The target is a DUF960 domain-containing protein from Lactobacillaceae.

Target sequence: MFQATDKRFATIAVASQLPDALIDALWLIIDHDLQGVFPLKNLLQFSIAANDQNNVQISFDSETTGDQIAIDTQAAYHTSYPETVLAYDDGHSQTILLPSDVDQD

Starting nanobody (VHH), numbered sequentially rather than by an antibody scheme: QVQLQESGGGLVQAGESLRLSCAASGGTSSLIIMGWFRQAPGKEREFVASIFRAVGPTYAMDFVKGRFTISRDNSKNTLYLQMNSLKPEDTAVYYCAATRGFPNAEDPEGYDYWGQGTQVTVSS

Predicted complex (target, then binder):
Amino acid sequence: MFQATDKRFATIAVASQLPDALIDALWLIIDHDLQGVFPLKNLLQFSIAANDQNNVQISFDSETTGDQIAIDTQAAYHTSYPETVLAYDDGHSQTILLPSDVDQD
Amino acid sequence: QVQLQESGGGLVQAGESLRLSCAASGGTSSLIIMGWFRQAPGKEREFVASIFRAVGPTYAMDFVKGRFTISRDNSKNTLYLQMNSLKPEDTAVYYCAATRGFPNAEDPEGYDYWGQGTQVTVSS
Repeated sequence: MFQATDKRFATIAVASQLPDALIDALWLIIDHDLQGVFPLKNLLQFSIAANDQNNVQISFDSETTGDQIAIDTQAAYHTSYPETVLAYDDGHSQTILLPSDVDQD
Repeated sequence: QVQLQESGGGLVQAGESLRLSCAASGGTSSLIIMGWFRQAPGKEREFVASIFRAVGPTYAMDFVKGRFTISRDNSKNTLYLQMNSLKPEDTAVYYCAATRGFPNAEDPEGYDYWGQGTQVTVSS
């Protein structure tokens, strides 16, 4: 799952709440920090938080191994950023989305 | 509960077109993937096409590429399969399927809700 592809998308909710740099960072983390290190399933969950320098830290929790990794970025943290971001690979396309994209009814 | 009901099947000649419909009810806005599967006599169910939410990425298998188009109309809670240039090997019962989960789109076990099926028969 999550092999690099040109069929990568973000929902409108993601594009409206995260800067492009963080969207790109999520894909780089998948490609360079997760791929080949963890067995990746169809759905990945990331956490967005502030680090000690008030920059964005992106965390991934592997359900398969129980391990967690955290990656610091150079992007300034804003409290408006979503706390949770998901990535879904349906076997053909990969999409970054928010929990609100699937929980709102 | 989500309920799915297919319609639009029938008997047609090779080269003709059909449009299948799948009427959905019971909390359909939370569905992540909807798709079409088909099953010919004596064969396993076979993935045809899927759509992510109403306007997300679509995917169709190579054996129908360029002939079948999947779409979804949220205002009518209806999933469509437009089937053009039909061939006798397209003869099957066509099933609409959906889930709130995050499956591999081709895996029928990843879908929670299924319609009853509609027969499509293509004569030569």

All structures here are modelled, and every statement about binding comes from a computed assessment of the interface, not a measurement.

Design 1, N104T, scores level with the starting sequence, which stays as the parent. In CDR3, Asn104 only grazes target Asn42, Asp90 and Gly91. Threonine forms a hydrogen bond to Asn42, but this may do little more than replace a bond to water.

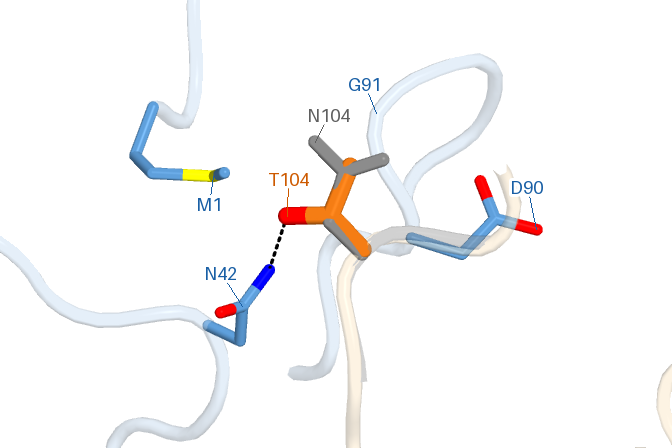
N104T near target Asn42, Asp90 and Gly91, with the old side chain gray, the new one orange and target residues blue. These views use one predicted model apiece and draw its polar contacts as dashes; some don't hold up in repeat predictions, and the text doesn't count them.

Design 2, S29P+I32T, gives a predicted gain and becomes the parent sequence. In CDR1, Ser29 hydrogen-bonds to target Asp105, which proline only brushes, while Thr32 rests against target Val102 as isoleucine did. These contacts do not explain the gain. Proline may steady the loop, but neither mutation can be credited alone.

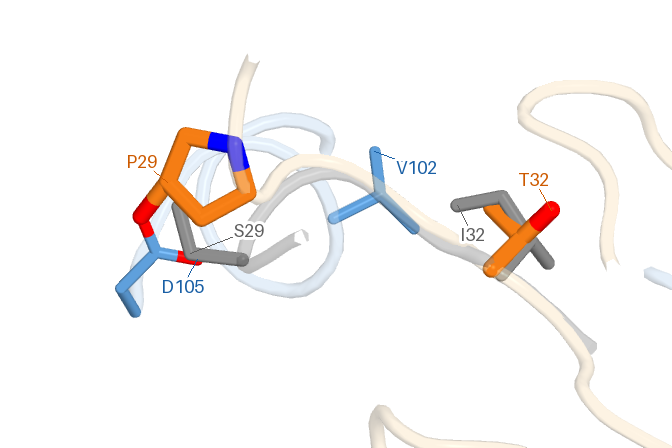
S29P+I32T with target Val102 and Asp105, the old binder laid onto the new pose.

With S30G+P103R, design 3, predicted affinity falls sharply, and the pair is dropped. Binder position 30 has only glancing contacts before and after, and Arg103 keeps the backbone hydrogen bond that Pro103 makes to target Tyr88. The cost may lie in losing the proline ring, which restricts the CDR3 backbone, though the added flexibility of glycine could contribute.

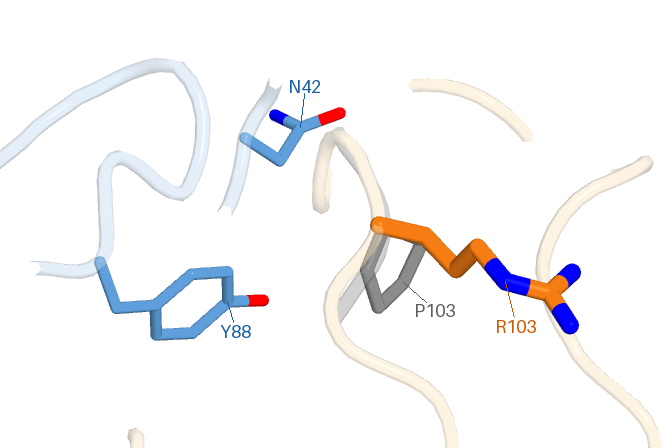
P103R beside target Asn42 and Tyr88.

Design 4, F52G+Y59H, leaves predicted affinity about the same and is not kept. In CDR2, Gly52 gives up the phenylalanine's packing against target Tyr88 and Thr95, while His59 stays against target His92 and adds a hydrogen bond to it. Neighbors may compensate: binder Val55 now meets Tyr88, and the backbone of binder Gly56 bonds to Thr95.

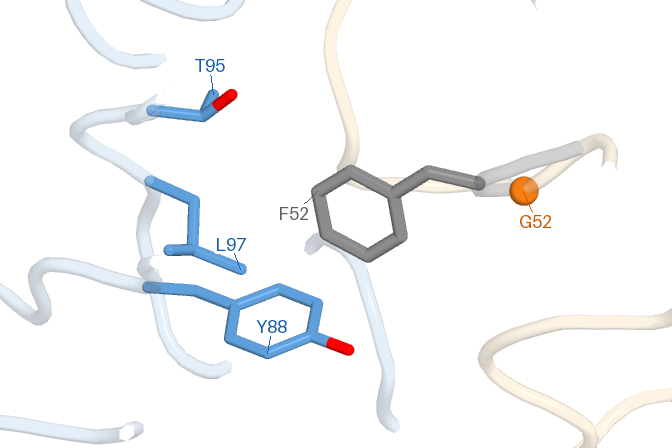
F52G with target Tyr88, Thr95 and Leu97.

Design 5, F102M, scores below the parent sequence and is discarded. Phe102 in CDR3 sits against a hydrophobic patch of target Leu43, Tyr88 and Val102, and methionine reaches the same residues. Elsewhere, binder Phe47 and Phe63 replace Tyr59 against target His92, and binder Phe52 reaches Val102. A flat, rigid ring probably fills the patch better than a flexible chain.

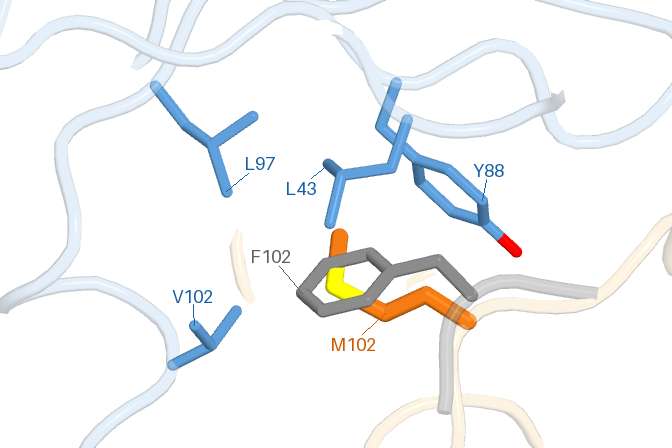
F102M among target Leu43, Tyr88, Leu97 and Val102.

R53N, design 6, is predicted to be neutral, so the parent sequence stands. Arg53 in CDR2 only skims target Gln104, and asparagine has no lasting contact. This side chain appears to contribute little to the interface.

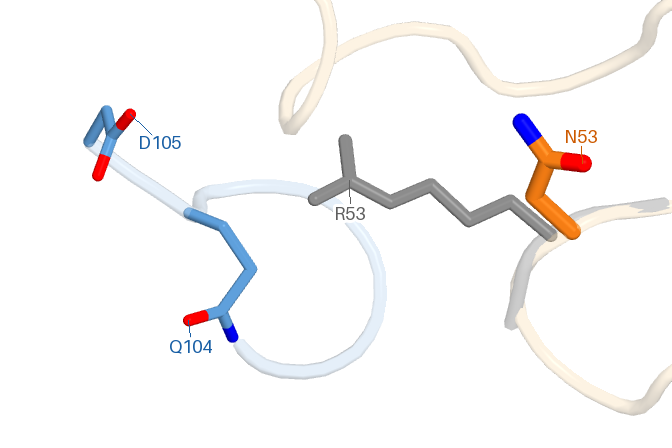
R53N near target Gln104 and Asp105.

Design 7, F52N+Y59W, scores on a par with the parent sequence and is set aside. Binder Asn52 stays against target Tyr88 and trades packing with Thr95 for a hydrogen bond to Asp90. Binder Trp59 loses the tyrosine's contact with target His92. The changes may offset each other, or both may be small.

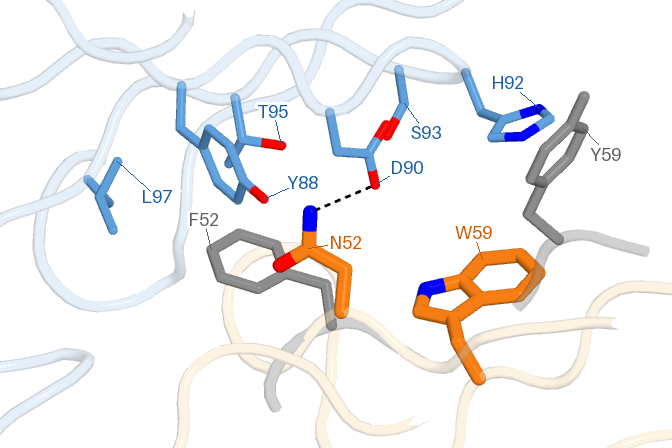
F52N+Y59W with target Tyr88, Asp90, His92 and Thr95.

Design 8, A105N, brings a large predicted loss and is dropped. Ala105 in CDR3 lies against target Asp90, their backbones joined by a hydrogen bond. Asparagine retains both interactions and adds another hydrogen bond to Asp90, so the contacts alone look favorable. With the backbones so close, a polar amide may cost more in crowding and lost hydration than its bond returns.

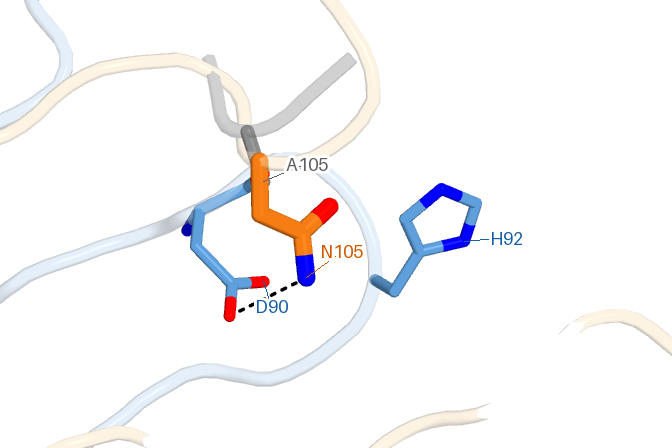
A105N beside target Asp90 and His92.

F102Y, design 9, is expected to hurt and is not kept. Tyrosine still meets target Leu43 and Tyr88, but both it and binder Thr32 lose contact with target Val102. The only added group is a hydroxyl, which suggests that this patch has little tolerance for extra length or polarity at the ring's tip.

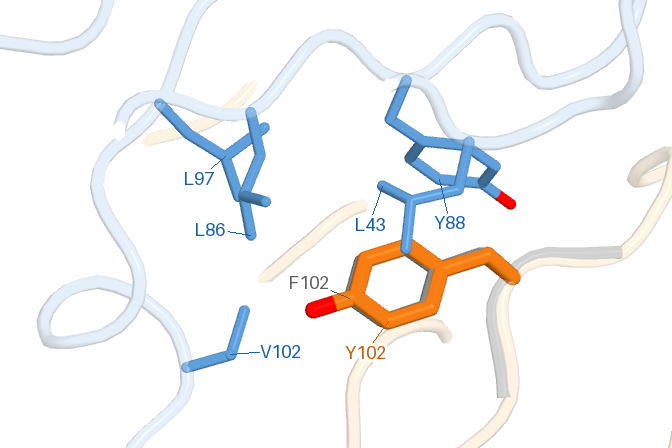
F102Y among target Leu43, Leu86, Tyr88, Leu97 and Val102.

Design 10, F102Y+P103D, scores far below the parent sequence and is discarded. The binder cannot be placed reliably, so the fate of its hydrophobic packing and its backbone bond to target Tyr88 is unknown. F102Y alone costs less, which points to an added penalty for replacing Pro103 with aspartate.

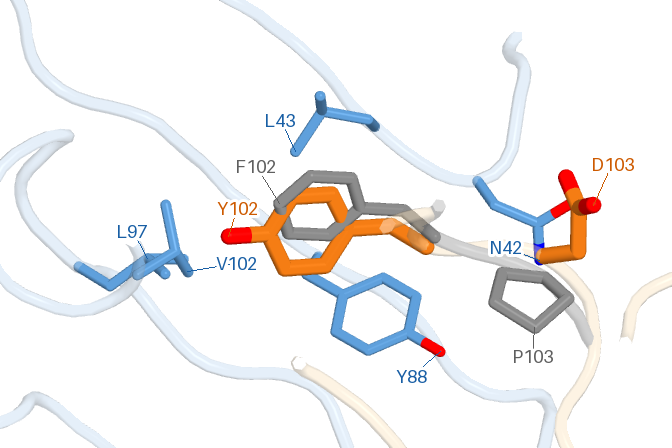
F102Y+P103D laid onto the earlier design's pose, with target Asn42, Leu43, Tyr88 and Val102.

For design 11, V55K+P103Y, predicted affinity decreases steeply, and the parent sequence stays. Val55 in CDR2 rests on target Thr11 and Thr95, whereas lysine finds no stable partner. Binder Tyr103 preserves the backbone bond to target Tyr88, but binder Thr32 leaves target Val102. Charged and aromatic replacements of Pro103 all accompany large losses, consistent with proline shaping the loop, although none is tested alone.

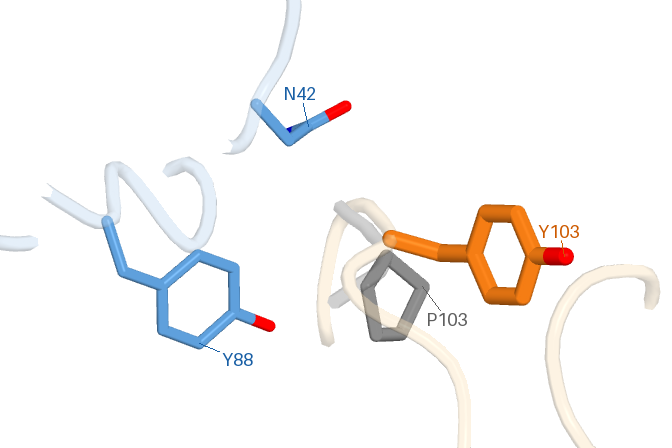
P103Y beside target Asn42 and Tyr88.

Design 12, T32S+N104R, gives a predicted loss and is dropped. Lacking threonine's methyl group, binder Ser32 no longer holds against target Val102. Binder Arg104 reaches target Met1 in place of asparagine's light contacts around target Asn42 and Asp90. Either the lost packing or the long, charged side chain could be responsible.

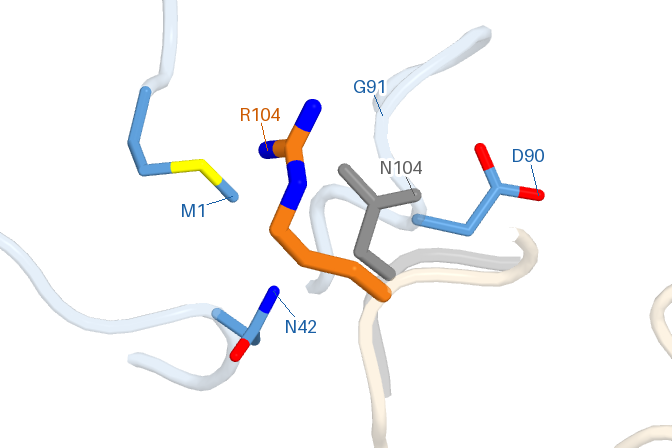
N104R with target Met1, Asn42, Asp90 and Gly91.

With Y59R, design 13, predicted affinity falls, so the binder keeps Tyr59. Arginine lies against target His92 as tyrosine does, and adds hydrogen bonds to His92 and neighboring Ser93. Those bonds may not repay the cost of immobilizing and partly dehydrating a flexible cation.

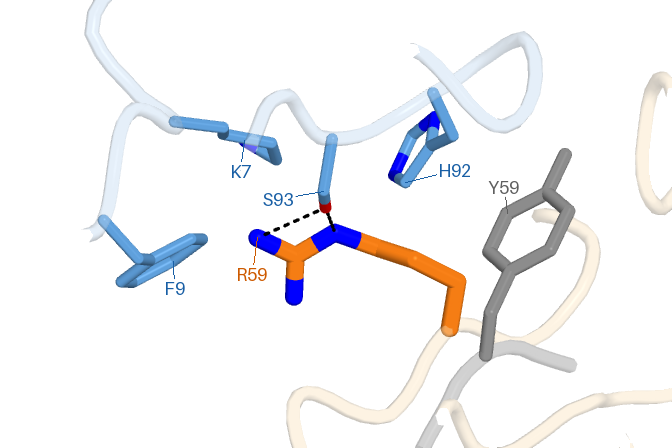
Y59R near target Lys7, Phe9, His92 and Ser93.

Design 14, A54G+Y59K, is expected to hurt and is set aside. Binder Ala54 grazes target Asp101, and glycine makes similarly faint contact there and at target Thr11. Binder Lys59 leaves target His92, which binder Phe47 now meets. Together with Y59R, this suggests that positive charge is unwelcome at position 59, though glycine may also loosen CDR2.

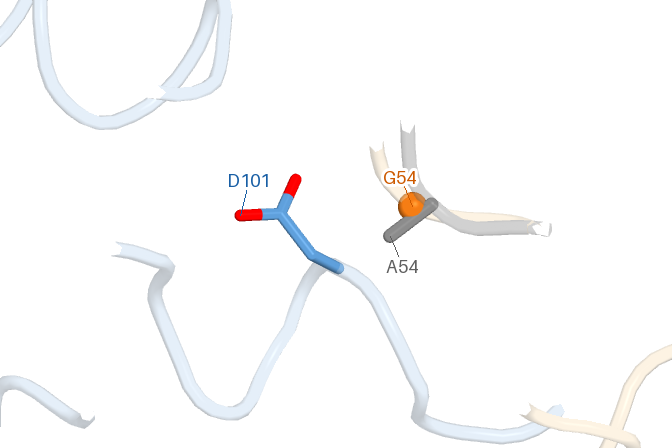
A54G beside target Asp101.

With P57H, design 15, predicted affinity rises, and the mutation joins the parent sequence. Pro57 in CDR2 lay against target Phe9 in the starting complex but has no persistent contact in design 2. Histidine restores that packing, probably because its aromatic ring reaches farther and offers the phenyl ring a flat surface.

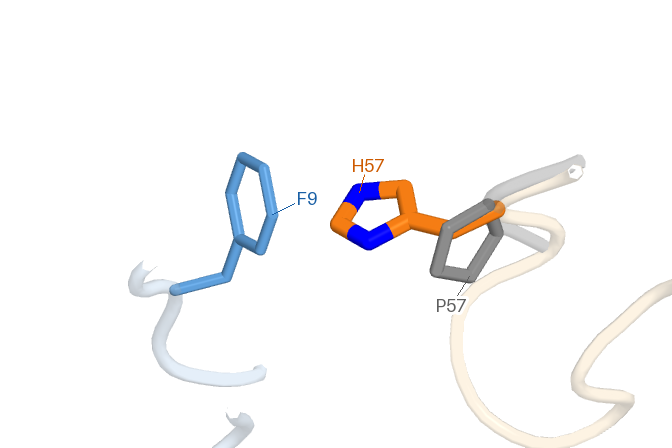
P57H beside target Phe9.

Design 16, I33R+A105V, scores about even with the new parent sequence and is not adopted. In CDR1, Arg33 exchanges isoleucine's contact with target Tyr88 for packing and a salt bridge with target Asp90. Binder Val105 keeps the backbone bond to Asp90 and adds packing that alanine lacks in this parent. Meanwhile, binder Glu106 loses its hydrogen bond and packing with target His92, so gains and losses may cancel.

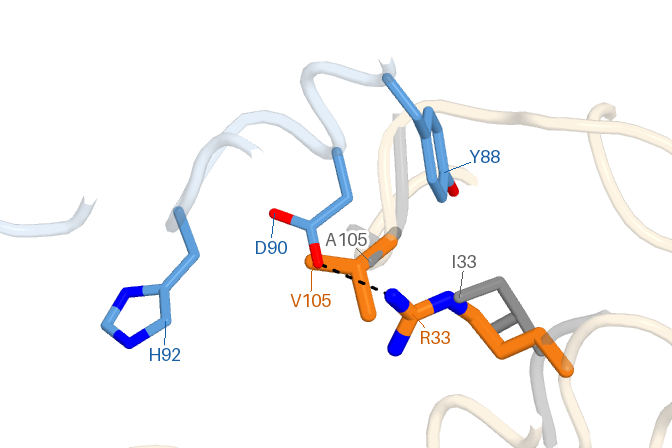
I33R+A105V with target Tyr88, Asp90 and His92.

S30G+N104P, design 17, brings no clear predicted change and is not kept. Glancing contacts become firmer: binder Gly30 forms a backbone-to-backbone hydrogen bond with target Val102, and binder Pro104 settles against target Asn42. That S30G is tolerated here adds to the suspicion that P103R drives the loss in design 3.

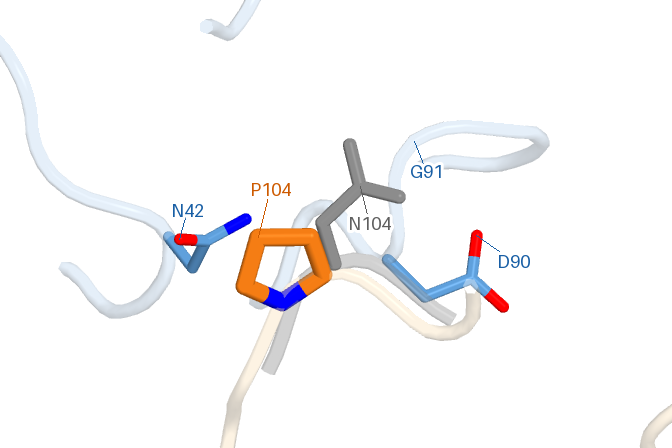
N104P near target Asn42, Asp90 and Gly91.

In design 18, F52V+Y59I, predicted affinity holds steady and the parent sequence is retained. Val52 keeps target Tyr88 but loses Thr95, which binder Val55 picks up. Ile59 touches target Asp90 as well as His92, and binder His57 hydrogen-bonds to Asp90, while binder Thr32 slips off target Val102. CDR2 again seems able to redistribute its contacts at little cost.

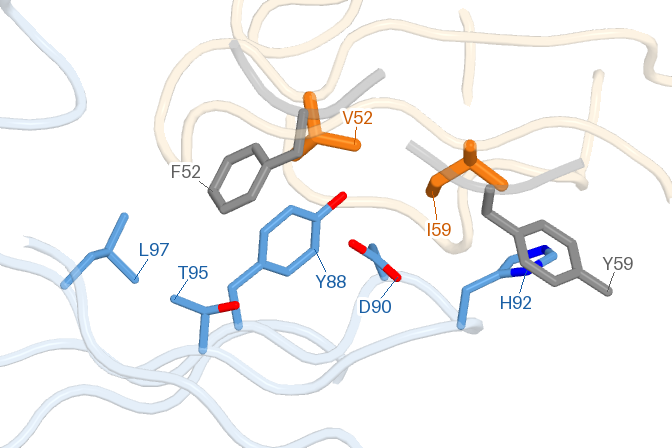
F52V+Y59I with target Tyr88, Asp90, His92 and Thr95.

Design 19, N104S+A105V, scores above the parent sequence and replaces it. Ser104 turns asparagine's faint contact with target Asn42 into a hydrogen bond, and Val105 adds packing against target Asp90 while preserving the backbone bond. Binder Val55 also gains contact with target Thr11, and binder Tyr59 bonds to target His92. Compact side chains plausibly suit this close approach, but the credit cannot be divided, since A105V is also part of a neutral pair and a similar bond from Thr104 brings no gain.

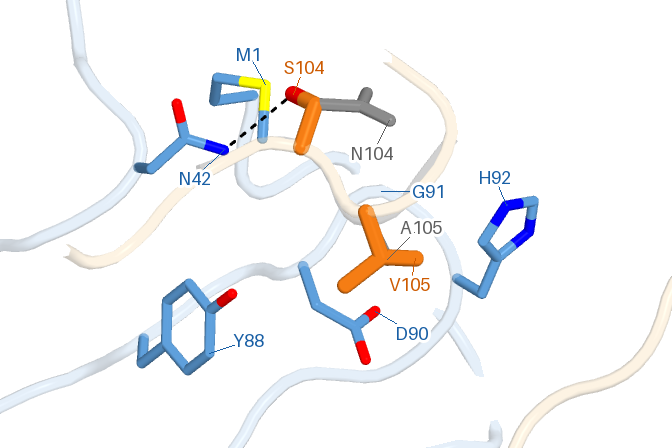
N104S+A105V with target Asn42, Tyr88, Asp90 and His92.

The best design overall is design 19, carrying S29P+I32T+P57H+N104S+A105V. It scores far above the starting nanobody, and its interface is predicted with confidence.

Final sequence: QVQLQESGGGLVQAGESLRLSCAASGGTPSLTIMGWFRQAPGKEREFVASIFRAVGHTYAMDFVKGRFTISRDNSKNTLYLQMNSLKPEDTAVYYCAATRGFPSVEDPEGYDYWGQGTQVTVSS

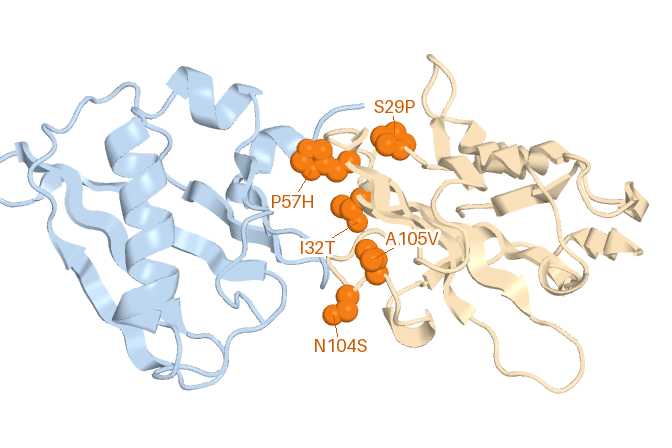
The whole final complex, with the target pale blue, the binder pale orange and side chains that differ from the start as orange spheres.

Against this target, the predictions favor an interface anchored by CDR3. Binder position 102 prefers phenylalanine over methionine or tyrosine for the patch of target Leu43, Tyr88 and Val102. Pro103, whose backbone bonds to Tyr88, is best retained. Position 105 suits a small nonpolar residue, alanine or valine, where its backbone pairs with target Asp90. Alongside, the best design uses Ser104 to bond to target Asn42 and Glu106 to engage target His92.

Around that core, the predictions favor binder His57 against target Phe9, and the CDR1 pair of Pro29 and Thr32 against target Asp105 and Val102. Binder Ile33 and Phe52 add packing around target Tyr88, although positions 52 and 59 accept several paired replacements and position 53 tolerates asparagine. The changes to avoid are asparagine at 105, arginine and probably lysine at 59, and replacements of Phe102 or Pro103. An extra hydrogen bond or salt bridge is not a reliable sign of higher predicted affinity here, where side-chain fit and loop shape appear to matter more.